The target is the endodeoxyribonuclease RusA.

Target sequence: MKYSFTIPGRMRGLNEYIDSCRRNAKGGGRMKRKEQDWVVFCIRNKFRGVHIKHPVIIHYHWYEPNRRRDLDNIAGFGHKVIQDALVECGVLANDGWKEVCGFTDTFSVSQKEPYITVELEEVIR

Starting minibinder sequence: MSREERVDRIFDEMERRARELGASPLTLLMIEILRDFWEEVSPDMRDQIAELVEQAYEKVQQTNNPDEIFAAMQRLHQEFRAIQ

All structures and binding effects described here are computed predictions, and none has been measured in an experiment.

Round 1 tries I33W+R81Y, and the variant is a far poorer predicted binder than the starting design. Binder Ile33, on helix 2, normally nestles among target Trp38, Phe41, Cys42 and Asn45, while binder Arg81, on helix 4, forms a salt bridge with target Glu35. The variant has no reliable placement on the target. Tryptophan may be too bulky for the site, and tyrosine cannot keep the charge pair, but their effects cannot be separated.

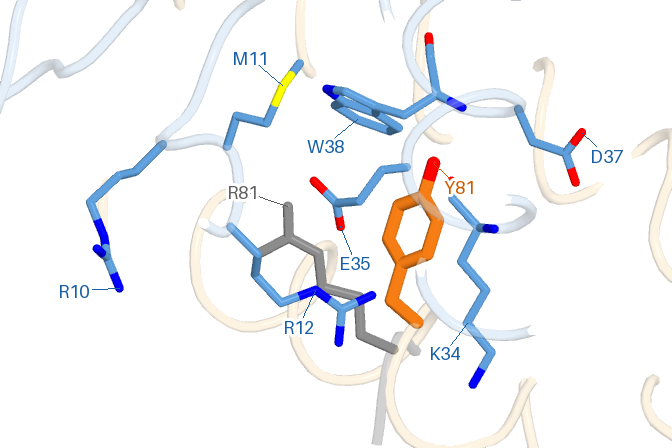
R81Y overlaid on the earlier design's pose, with the old side chain gray, the new one orange, and target residues including Arg12, Lys34 and Glu35 blue. In every panel, a dashed line is a polar contact in that particular model; the discussion ignores those that don't recur across predictions.

Round 2 brings in E32G+F37M+E39R, which is predicted to bind more tightly and becomes the parent sequence. On binder helix 2, Phe37 touched only target Phe41, whereas Met37 reaches Trp38 as well, perhaps because a flexible nonpolar chain adapts to both rings. Binder Gly32 gives up a hydrogen bond to target Asn45, and position 39 makes no lasting contact in either form. Elsewhere, binder Thr27 gains a hydrogen bond to target Glu113. The credit belongs to the substitutions as a group.

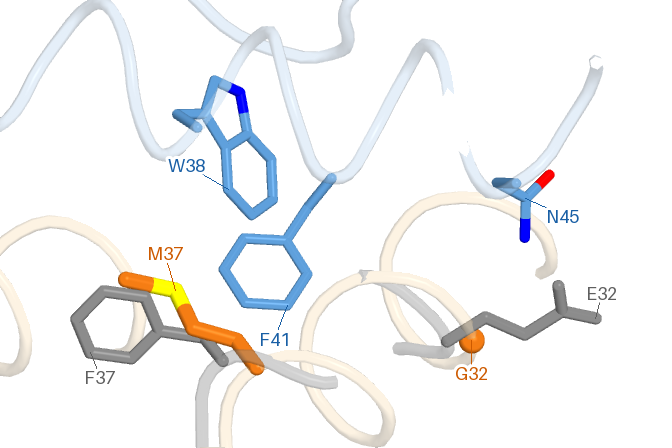
F37M and E32G beside target Trp38, Phe41 and Asn45.

In round 3, S24A+D36Y+F70L is predicted to bind much more weakly than the parent sequence. Ala24, in a binder loop, lacks the hydroxyl that bonded to target Glu113. On binder helix 4, Phe70 lay across target Lys112, Glu113 and Pro114, but leucine reaches only Glu113. Binder Tyr36 adds contact with target Arg44, apparently too little to offset the looser hold on that target loop.

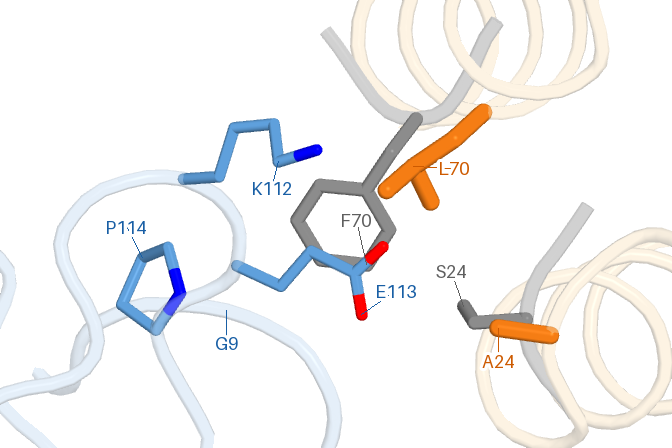
F70L and S24A with target Lys112, Glu113 and Pro114.

With S24G+R81V, round 4 gives a poorer predicted binder. Binder Gly24 drops the hydrogen bond to target Glu113, and binder Val81 still touches target Lys34 but cannot pair with Glu35. Losing polar contacts at both sites probably accounts for the decline.

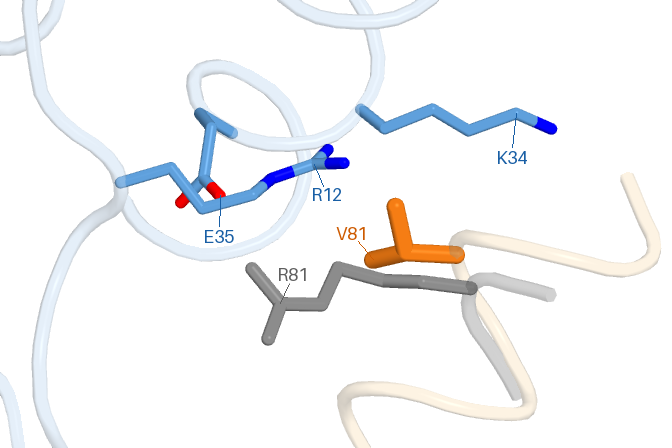
R81V near target Arg12, Lys34 and Glu35.

Round 5 tests I33A+M37K+R81K, and predicted binding is far weaker. No dependable complex emerges, so any explanation rests on the old contacts. Binder Ile33 and Met37 both cover target Trp38 and Phe41. Alanine would strip away much of that cover, and Lys37 would put a charge against a largely nonpolar surface. Keeping a positive charge at binder position 81 does not rescue the combination.

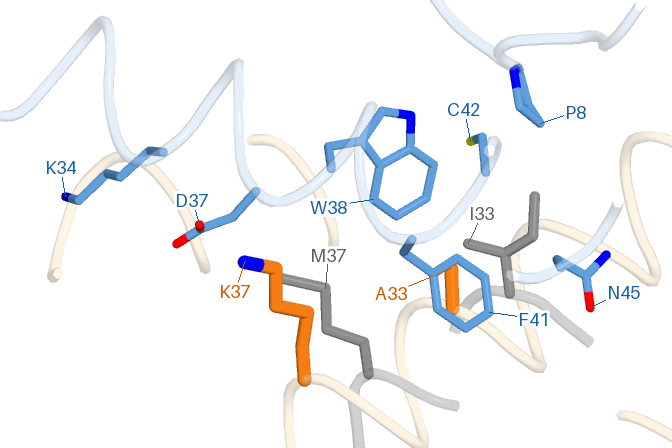
I33A and M37K facing target Trp38, Phe41, Cys42 and Asn45.

L26D+E40D+F70V, in round 6, makes a much poorer predicted binder, again without a trustworthy pose. In the parent sequence, Leu26 rests against target Pro8, Glu113 and Tyr115, so aspartate would replace nonpolar packing with a negative charge beside a glutamate. The shorter side chains at binder positions 40 and 70 may add to the loss.

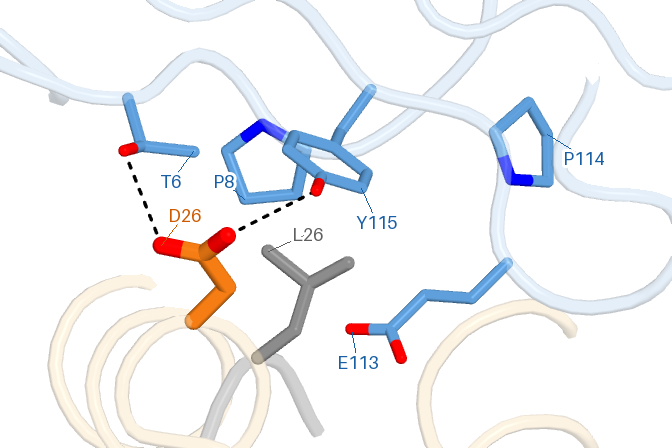
L26D among target Pro8, Glu113 and Tyr115.

Round 7 combines F70K+Q74V+Q84N and is predicted to bind far more weakly. Binder Lys70 hydrogen-bonds to the backbone of target Lys112, but neither it nor Val74 keeps the earlier packing against target Pro114. Binder position 84 only grazes target Lys34 before and after. A new hydrogen bond seems a poor trade for covering the proline.

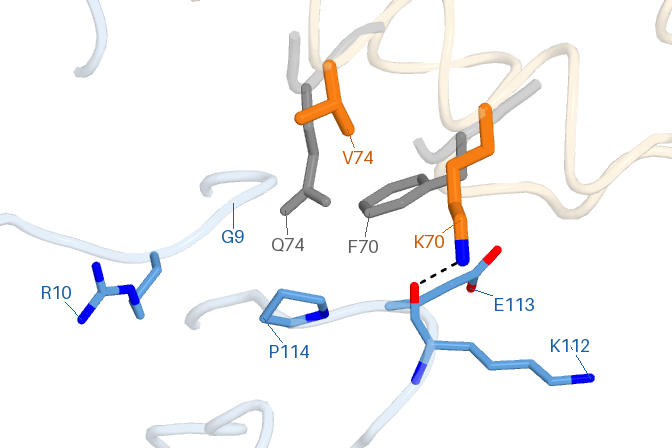
F70K and Q74V alongside target Lys112, Glu113 and Pro114.

Round 8 makes L29F+R81N, yielding a much poorer predicted binder. Binder Leu29 sat against target Thr6 and Pro8, whereas phenylalanine meets Asn45 instead, which suggests that the ring does not fit the original site. Binder Ile33 also loses target Pro8. On helix 4, Asn81 forfeits the salt bridge to target Glu35 and scarcely reaches Lys34.

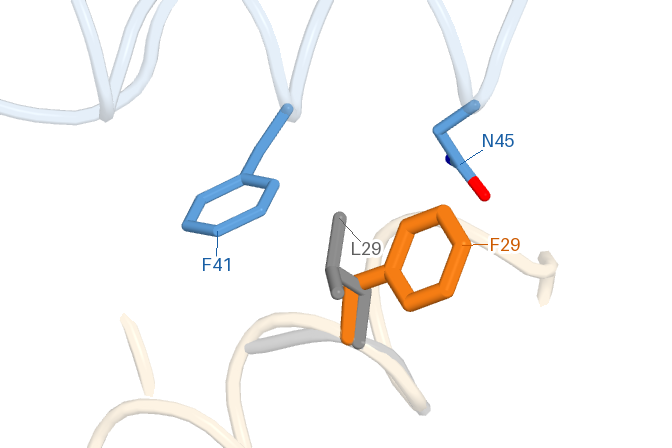
L29F with target Phe41 and Asn45, the old binder overlaid on the new pose.

In round 9, S24P+M30D+Q84N is predicted to bind much more weakly, and its position on the target is uncertain. Binder Met30 normally spans target Pro8 and Trp38, where burying an aspartate would likely be costly. Proline at binder position 24 also removes the hydroxyl that engaged target Glu113.

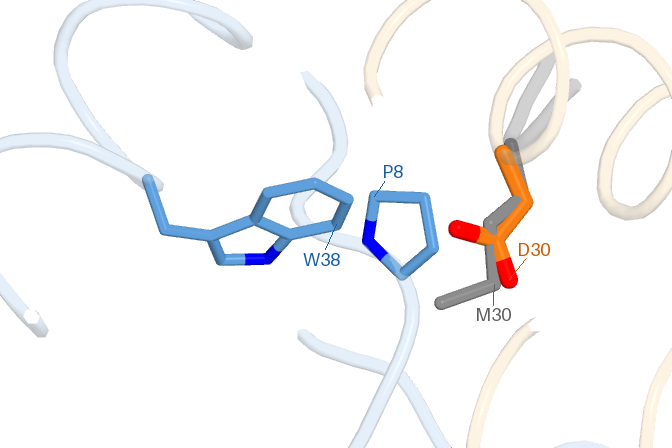
M30D next to target Pro8 and Trp38.

Round 10 introduces L29A+E40D+F70Y, and the result is a poorer predicted binder. Binder Tyr70 keeps target Glu113 and Pro114, trades Lys112 for Pro8, and hydrogen-bonds to the backbone of Gly9 and Pro114. Binder Asp40 still touches target Phe41. The clearest loss is at binder Ala29, which no longer reaches target Thr6 or Pro8, and this may outweigh whatever tyrosine offers.

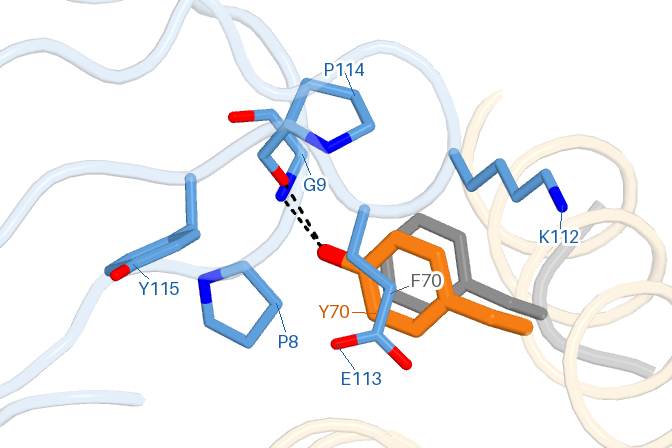
F70Y with target Pro8, Gly9, Glu113 and Pro114.

Round 11 tries L26V+Q74D, which is a better predicted binder and is carried forward as the parent sequence. Though smaller than leucine, binder Val26 retains target Pro8, Glu113 and Tyr115. Binder Asp74 leaves target Pro114 and only brushes Gly9. New hydrogen bonds appear elsewhere: a backbone bond between binder Thr27 and target Glu113, and another bond between binder Gln78 and target Arg12. Binder Asp67 loses its salt bridge to target Lys112 but also escapes the like charge of Glu113. The gain may come from a small shift in how the binder sits, though neither substitution is tested alone.

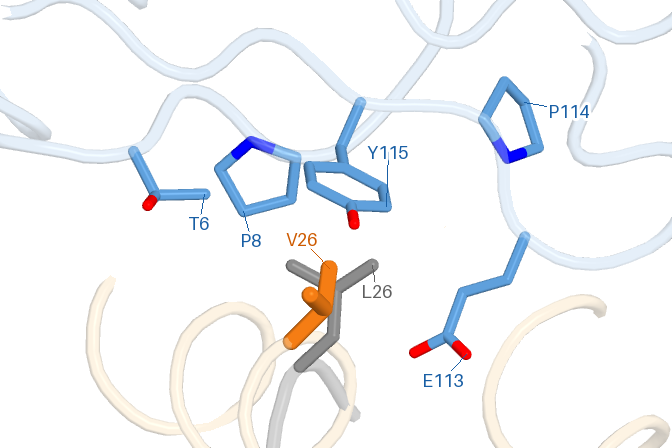
L26V among target Pro8, Glu113 and Tyr115.

V26A+L29I+R81V, in round 12, is predicted to bind far more weakly than the new parent sequence. Binder Ala26 keeps only a glancing contact with target Pro8, binder Ile29 loses target Thr6, and binder Val81 loses the charge pair with target Glu35. Both newly gained hydrogen bonds disappear too. Alanine appears too small for a site that valine can fill.

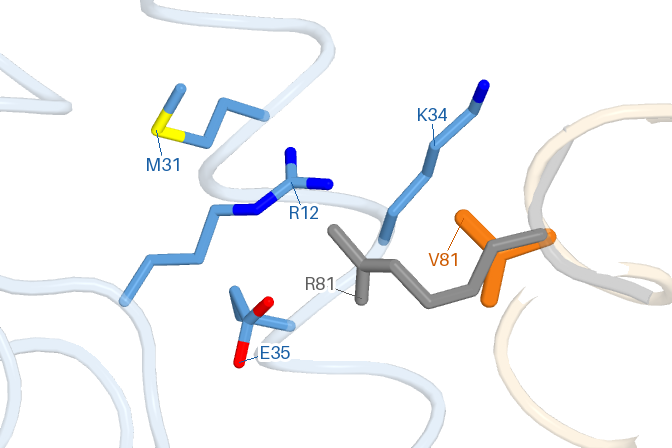
R81V beside target Arg12, Met31, Lys34 and Glu35.

Round 13 tests I33R+H77Y+Q78R and produces a far poorer predicted binder with no credible docked arrangement. Arginine at binder position 33 would push a long, charged chain into the mostly nonpolar site that isoleucine fills. Binder Arg78 would face the like charge of target Arg12, and binder Tyr77 may disturb the packing that histidine made with target Trp38.

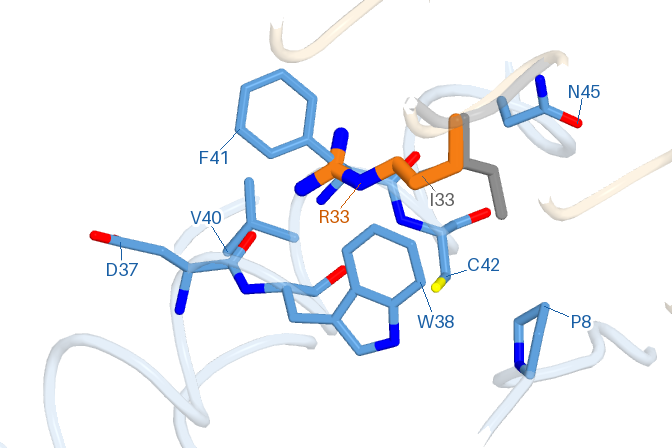
I33R overlaid on the earlier design's pose, with target Trp38, Phe41, Cys42 and Asn45.

With D36E+D67N, round 14 leaves predicted binding about the same, and the parent sequence is kept. Binder Glu36 stays against target Phe41 without the hydrogen bond that aspartate made to Asn45, and binder Asn67 still touches target Lys112. Neither that bond nor the charge at position 67 seems essential.

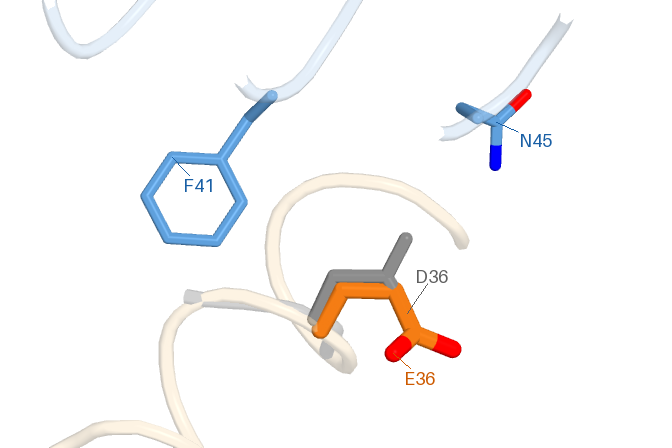
D36E near target Phe41 and Asn45.

Round 15 applies D67S+F70T+R81F, and the variant is predicted to bind more weakly. Binder Phe81 lies along target Arg12, Lys34 and Glu35, preserving contact but not the salt bridge. Binder Thr70 loses target Pro114, binder Ser67 hardly reaches target Lys112, and binder Ile33 slips off target Phe41 and Asn45. The cost is probably spread across the interface.

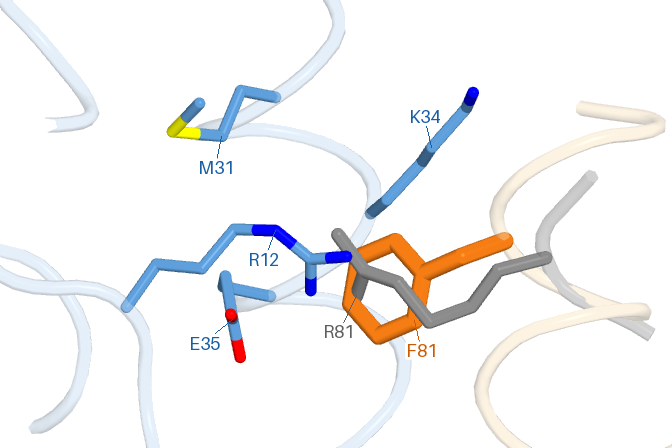
R81F with target Arg12, Met31, Lys34 and Glu35.

In round 16, S24N+M37L+F70R gives a much poorer predicted binder. Binder Arg70 gains a salt bridge to target Glu113 and a hydrogen bond to the Pro114 backbone, but stops packing against that proline. Binder Leu37 keeps both aromatic partners of methionine, while binder Asn24 touches target Glu113 without hydrogen-bonding to it. The bonds gained in round 11 are lost as well, so the new charge pair seems unable to repay what is given up around it.

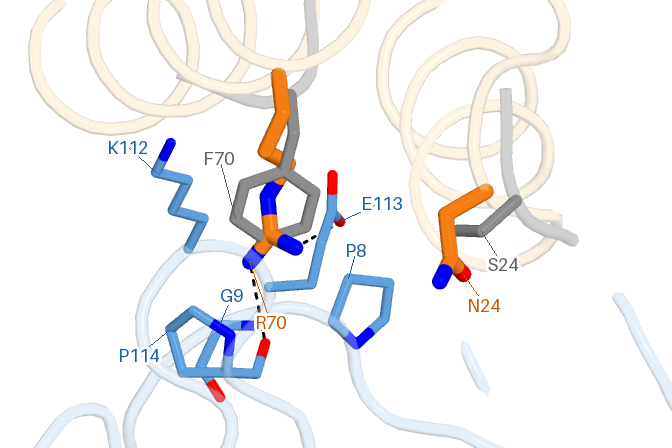
F70R and S24N beside target Lys112, Glu113 and Pro114.

Round 17 combines T27S+L34Y+F70H, which is predicted to bind more weakly. Binder Ser27 preserves the bonds to target Glu113, and binder Tyr34 meets target Trp38 as leucine did. Binder His70 hydrogen-bonds to target Glu113 and the Lys112 backbone but leaves Pro114, and binder Gln78 lets go of target Arg12. Polar contacts again appear not to replace the packing of phenylalanine, though the other substitutions may contribute.

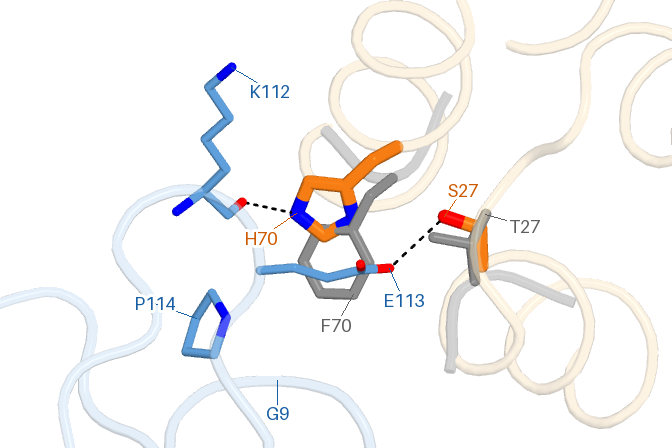
F70H and T27S with target Lys112, Glu113 and Pro114.

The best design overall comes from round 11. It carries L26V+E32G+F37M+E39R+Q74D and is a far better predicted binder than the starting design, with a confidently modelled interface.

Final sequence: MSREERVDRIFDEMERRARELGASPVTLLMIGILRDMWREVSPDMRDQIAELVEQAYEKVQQTNNPDEIFAAMDRLHQEFRAIQ

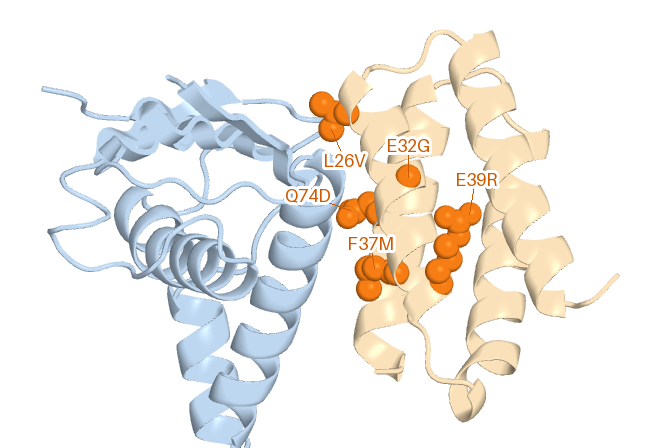
The final complex, with the target pale blue, the binder pale orange, and side chains that differ from the start as orange spheres.

Against RusA, the predictions favor a nonpolar face on binder helix 2 with closely matched side chain sizes, although every preference is inferred from substitutions made in groups. Binder Ile33 sits at the centre, working with Met30, Leu34 and Met37 to cover the target surface around Trp38 and Phe41. Binder Val26 and Leu29 extend that face over target Thr6, Pro8 and Tyr115. Variants fare poorly with a charge at binder position 26, 30, 33 or 37, alanine at 26, 29 or 33, or a large ring at 29 or 33.

Around this core, the predictions favor small hydroxyl side chains at binder positions 24 and 27 to hydrogen-bond with target Glu113. On helix 4, they favor Phe70 lying against target Pro114, Gln78 bonding to target Arg12, and Arg81 pairing with target Glu35. Binder positions 36 and 67 appear to tolerate conservative changes. Ser24, Phe70 and Arg81 are best retained in the binder, since every variant that replaces one of them is predicted to bind more weakly, even when it gains a hydrogen bond or a salt bridge.